Biochemist: The target is a methyltransferase domain-containing protein from Streptomyces.

Target sequence: MRAVYDTVAEEYDALLADQLAGQPLDRAVLAAFSDLVREAEAGPVADLGCGTGRVTAHLRDLGVEVFGVDLSPGMVGVARRRYPDLRFEVGSMADTGLPDASLGGILAWYATVHTPPADLPAVFAEFRRLLAPGGRVLLGFKVSGEPGGEVRRLERAHGHAVRLDVRWTHPDRMAALVARAGLPEEARWIREPDATDGPRAGRQGFLLARRPGRGDPPMT

Starting binder: MKIEDLSPEDRERAEGAIYVSDVALEEGKFTIDRVREFLKEHAEKFDLDPTVFDDYLAEIEEEYKDYL

Folding the sequences together gives this model.
Amino acid sequence: MRAVYDTVAEEYDALLADQLAGQPLDRAVLAAFSDLVREAEAGPVADLGCGTGRVTAHLRDLGVEVFGVDLSPGMVGVARRRYPDLRFEVGSMADTGLPDASLGGILAWYATVHTPPADLPAVFAEFRRLLAPGGRVLLGFKVSGEPGGEVRRLERAHGHAVRLDVRWTHPDRMAALVARAGLPEEARWIREPDATDGPRAGRQGFLLARRPGRGDPPMT
Amino acid sequence: MKIEDLSPEDRERAEGAIYVSDVALEEGKFTIDRVREFLKEHAEKFDLDPTVFDDYLAEIEEEYKDYL
Repeated sequence: MRAVYDTVAEEYDALLADQLAGQPLDRAVLAAFSDLVREAEAGPVADLGCGTGRVTAHLRDLGVEVFGVDLSPGMVGVARRRYPDLRFEVGSMADTGLPDASLGGILAWYATVHTPPADLPAVFAEFRRLLAPGGRVLLGFKVSGEPGGEVRRLERAHGHAVRLDVRWTHPDRMAALVARAGLPEEARWIREPDATDGPRAGRQGFLLARRPGRGDPPMT
Repeated sequence: MKIEDLSPEDRERAEGAIYVSDVALEEGKFTIDRVREFLKEHAEKFDLDPTVFDDYLAEIEEEYKDYL
């Protein structure tokens, strides 16, 4: 699935240039996450599924100690060239190899849109393992009103075999999956698509969840 | 000009740009106008006849007309 991004990572980066500048609501959500993780001082933030690193760099500009991880060596190569002051690693968000409880935060910014629903529990179990007590995760994802979600597949485009599923997820289901991994929801935001989004964008969802702190009351 | 008339190297570059554009549109990340700009910039970068993208651009305008 990630092979297409490896082939055209620089072109993809060019397409994404300055996208956040036109998205004040997305920036507001990222700013809120950044403030919370900085205030908690529970460790660095991992941008899991960082692509070419533009949102990683945005968090750095907000004062967050942050590094990126992406499955695509091509994406990581571009990220390293663009942002030589930041650390980027090739890795899977379902099995990062990072130490237990080593992160104050996780950003997964549209990182699960290609993940089969059956694989999400393993992803969120890894997030729970990685977060220090009091640490937080912010997910960005595509919203479906259908309880079972929606999927569209891009199979072939103009002489190349492409197998890319794009998934929309019901916000309640996403919150339930994350909470089942031990990361109860703190807040969520849903925004309508706007002029900066493409024709099939649909609603965008952002879910903030927190690993309970050591002194937090037990969940009932 | 048609993509199939390009050298193998130039065809790969044109087809790669189309792949990225399709992914970006299917993910809802970009407008068709942004894709058109990108394809123009890509053709300049690699010295391709930009008309190799004309059929593709016509296809995506028709495919996405109901979502605009």

All structures and binding effects here are computed, not measured.

Would the binder with F38H+F46Y bind better or worse than the starting design?

Structural biologist: Better, by prediction, so it becomes the baseline. H38, in the binder's second helix, still lies against target E11 and L15, and adds a hydrogen bond to E11 and contact with A14. Binder position 46 only grazes E11 either way. The hydrogen bond may help, but neither mutation is tried alone.

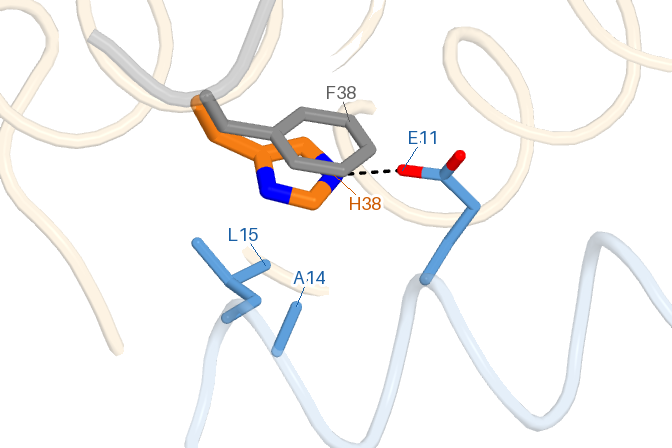
F38H beside target E11, A14 and L15, with the old side chain gray, the new one orange and target residues blue. Each close-up shows one of several predicted models, with close polar atoms joined by dashes; only those that persist from model to model count as bonds in the text.

Biochemist: Would you expect A17L to help the binder engage the target?

Structural biologist: No, it should hinder engagement. In the binder's first helix, leucine meets target E11 just as alanine does, while contacts with target V166, Q19 and the L15 backbone disappear. The extra bulk may shift the binder.

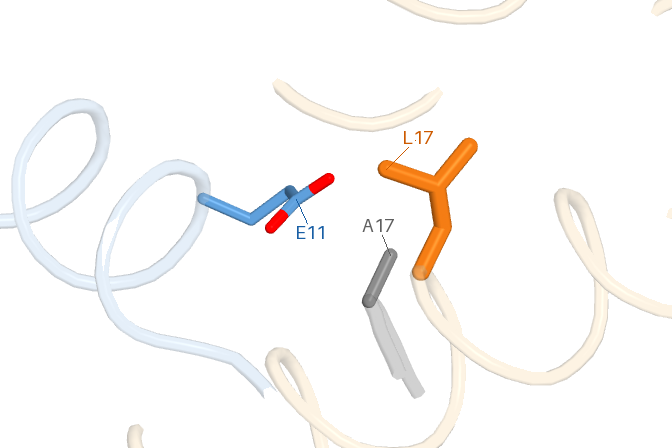
A17L next to target E11.

Biochemist: Does E15D+L25V impair binding?

Structural biologist: No, predicted binding is about the same, so the baseline stays. Binder position 15 remains at the fringe near target H158, and the shorter V25 only brushes target P199, where leucine rests against it. The looser fit seems tolerated.

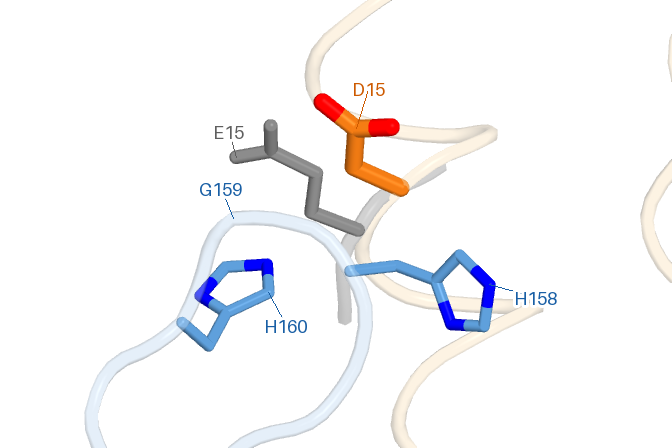
E15D near target H158, G159 and H160.

Biochemist: Up, down or flat: how does K29Y+F30L affect binding?

Structural biologist: Flat in the prediction, and neither is kept. In the binder's loop, Y29 exchanges a backbone hydrogen bond to target Q19 for contact with L16 and Y110, while binder L30 still covers target L15 and L16. Gains and losses may cancel.

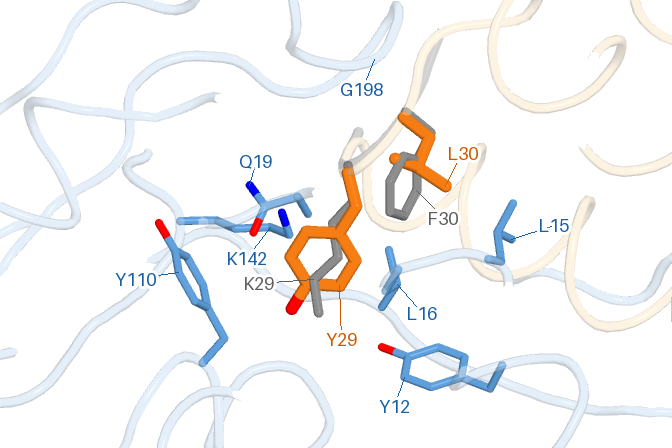
K29Y+F30L among target L15, L16, Q19 and Y110.

Biochemist: Would V20F bind better or worse than the baseline?

Structural biologist: Worse, as modelled. Valine in the first helix nestles among target V8, E11, Y12 and L15. Phenylalanine reaches A9 but loses E11 and L15, suggesting the ring is too large to sit in the same place.

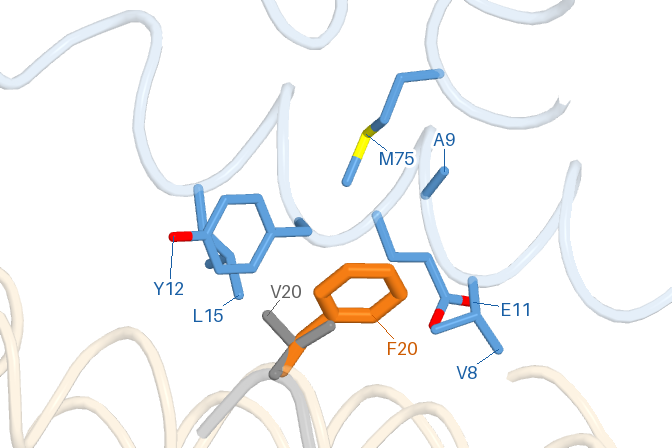
V20F with target V8, A9, E11, Y12 and L15.

Biochemist: Should G16L+Y64Q help engagement?

Structural biologist: No, it is expected to hinder it. Binder L16 gains contact with target V4, T7 and V8. In the third helix, however, Q64 gives up tyrosine's packing against target P199 and R200 and its hydrogen bond to R200. That loss is a plausible cause, though either mutation could be responsible.

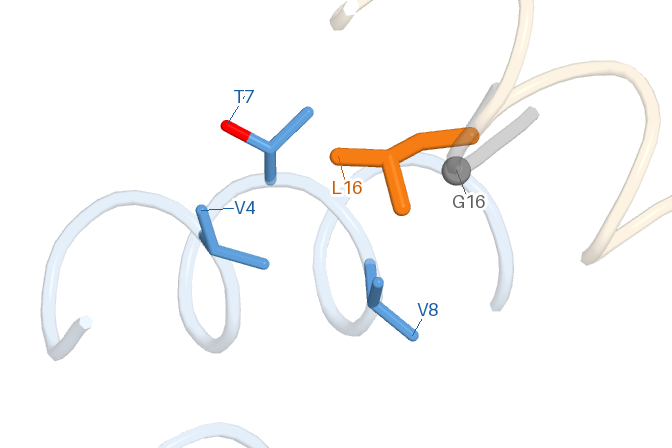
G16L beside target V4, T7 and V8.

Biochemist: Does R13W impair binding?

Structural biologist: Yes, predicted binding is impaired. The arginine has no lasting target contact. Tryptophan reaches target T7, but binder E27 loses its packing against target H114 and V166, so the new contact may disturb the fit farther along the helix.

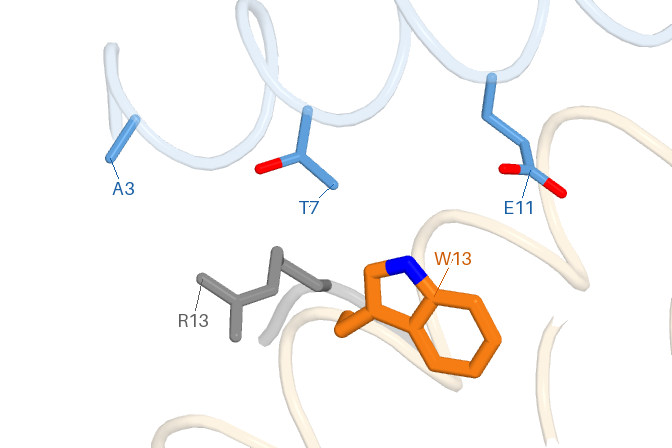
R13W near target A3, T7 and E11.

Biochemist: Is binding up, down or flat with E15Y+Y67F?

Structural biologist: Down, by prediction. In the baseline, binder E15 skims target H158 and G159, and binder Y67 leans on target P199 and R200. The variant cannot be placed reliably on the target, so contacts don't explain the result.

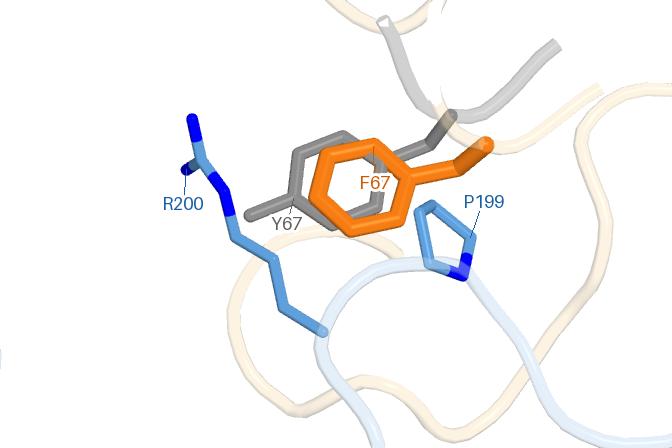
Y67F with target P199 and R200.

Biochemist: Would E12R+E27Q bind better or worse?

Structural biologist: Neither; it is computed to be about the same and isn't kept. Binder position 12 stays off the interface. Q27 hydrogen-bonds to target Y5 instead of H114, retaining the backbone hydrogen bond with K142 and contact with V166. A negative charge here appears dispensable.

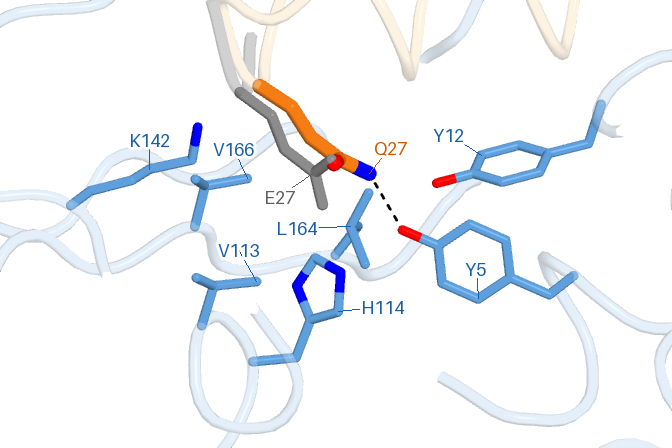
E27Q among target Y5, H114, K142 and V166.

Biochemist: Would you expect R11S+L25F to help?

Structural biologist: No, it should hinder engagement. Binder position 11 makes no stable contact either way, and F25 meets target P199 as leucine does. Binder D22 and E63 lose their salt bridges to target R156 and R200, respectively, perhaps because the larger ring changes how the binder sits.

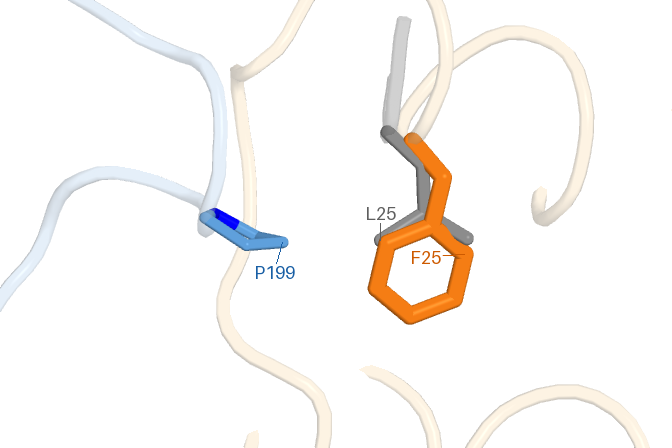
L25F against target P199.

Biochemist: Does E26F impair binding?

Structural biologist: No, it improves predicted binding and joins the baseline. Glutamate, late in the first helix, forms salt bridges with target R152 and R200. Phenylalanine instead lies across target strand residues R152, R153, L154 and V166, with a backbone hydrogen bond to R152. Covering this partly nonpolar surface seems worth more than pairing the charges.

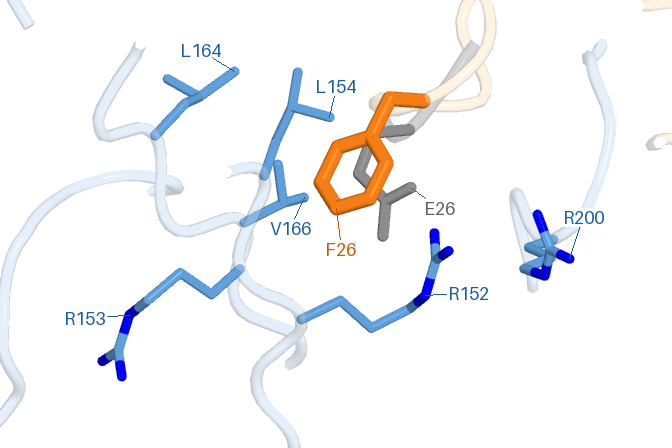
E26F with target R152, R153, L154, V166 and R200.

Biochemist: Up, down or flat for V23W+Y64L?

Structural biologist: Down, as computed. Binder W23 contacts target Y12 and L164 in place of V4, while binder L64 still touches target P199. Binder D22 loses its hold on target A157 and the H158 backbone. The neighbouring tryptophan may displace it, but this trial doesn't separate the mutations.

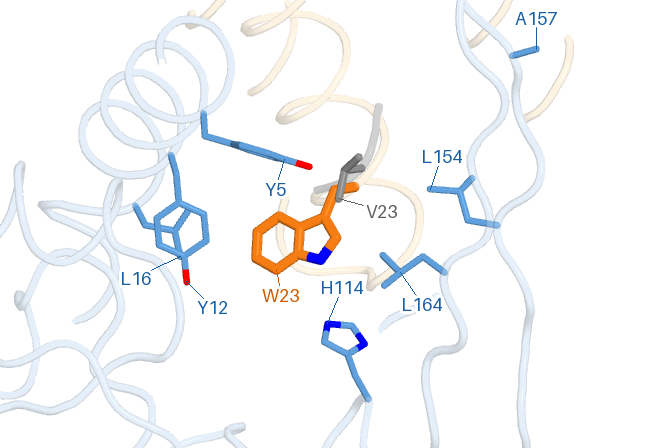
V23W among target Y12, A157 and L164.

Biochemist: Would R34E+H38N bind better or worse than the baseline?

Structural biologist: Worse, the prediction says. Binder R34 hydrogen-bonds to the backbone of target A14 and L15, whereas glutamate bonds to Q19 instead. Binder N38 keeps target L15 and gains Y12, but loses E11 and A14. Together they probably loosen the second helix's grip.

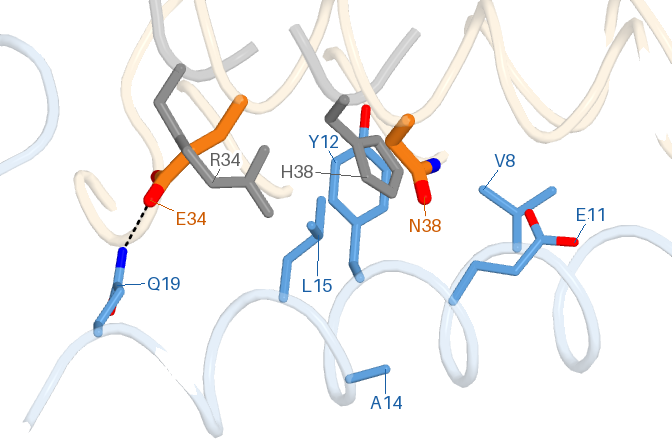
R34E+H38N beside target E11, Y12, A14, L15 and Q19.

Biochemist: Should L25Q+F26E help the binder engage?

Structural biologist: No, it is expected to hinder engagement severely. Binder E26 regains its salt bridges but loses most of the ring's strand contacts, and polar Q25 scarcely reaches target P199. Glutamate at 26 already ranks below phenylalanine on its own, and Q25 may deepen the loss.

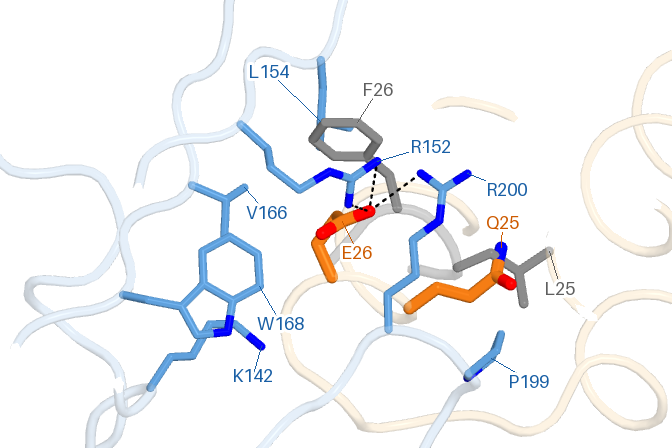
L25Q+F26E with target R152, L154, V166, P199 and R200.

Biochemist: Does F30V+H38F impair binding?

Structural biologist: No, modelled binding improves, and both are carried forward. Binder V30 keeps target L15 but lets go of L16 and Q19. Binder F38, the starting residue again, rests on target A14 and L15 without histidine's hydrogen bond to E11. These contacts don't readily explain the gain, but suggest that bond is not essential.

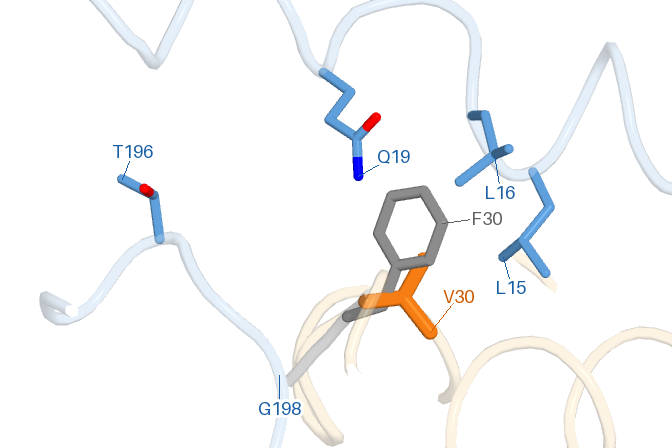
F30V near target L15, L16 and Q19.

Biochemist: Does A24L send binding up, down or leave it flat?

Structural biologist: Up, by prediction, so it is kept. Alanine in the first helix hardly reaches target Y12 and L15. Leucine fits against both and against Y5, probably filling a nonpolar gap, and binder E27 regains packing against target H114.

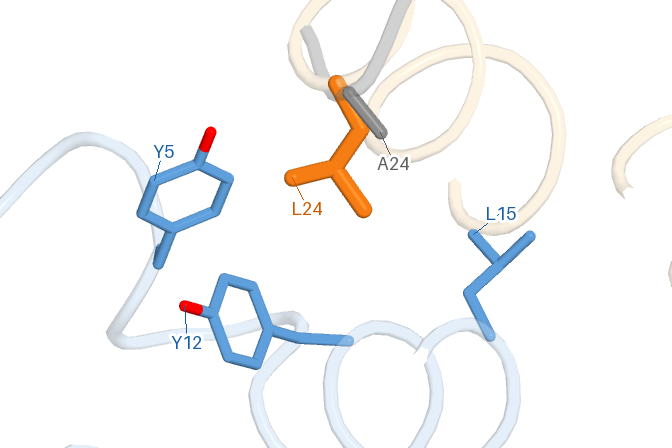
A24L among target Y5, Y12 and L15.

Biochemist: Which design ranks best overall?

Structural biologist: The one carrying A24L+E26F+F30V+F46Y, which is predicted to bind far better than the start, with a confidently modelled interface.

Its sequence: MKIEDLSPEDRERAEGAIYVSDVLLFEGKVTIDRVREFLKEHAEKYDLDPTVFDDYLAEIEEEYKDYL

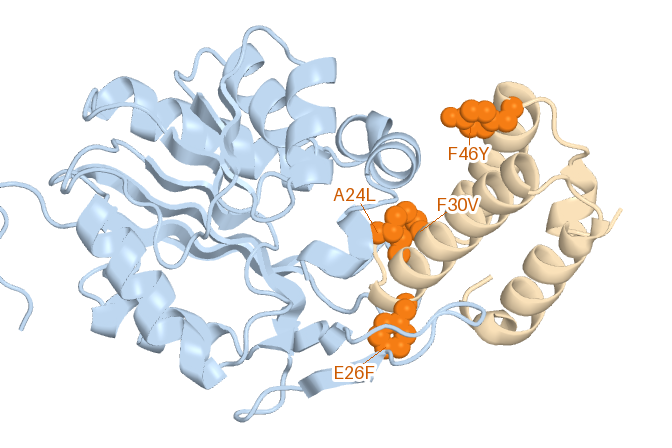
The final complex, with the target pale blue, the binder pale orange and the side chains of A24L+E26F+F30V+F46Y as orange spheres.

Biochemist: What does this target want from a binder?

Structural biologist: The predictions favor nonpolar side chains of fitting size on the binder's first helix. Single mutations support phenylalanine at 26 across target R152, R153, L154 and V166, leucine at 24 against target Y5, Y12 and L15, and compact valine at 20.

Paired mutations give less certain support to binder R34 bonding to the target backbone, V30 with F38 around target L15, and Y64 against target P199. Binder position 27 seems to accept either glutamate or glutamine for hydrogen bonding.

The predictions disfavor tryptophan at binder position 13, added bulk at 17 and 20, and possibly large rings at 23 and 25. Above all, they argue against glutamate at 26 together with glutamine at 25, even with target arginines nearby to pair with the charge.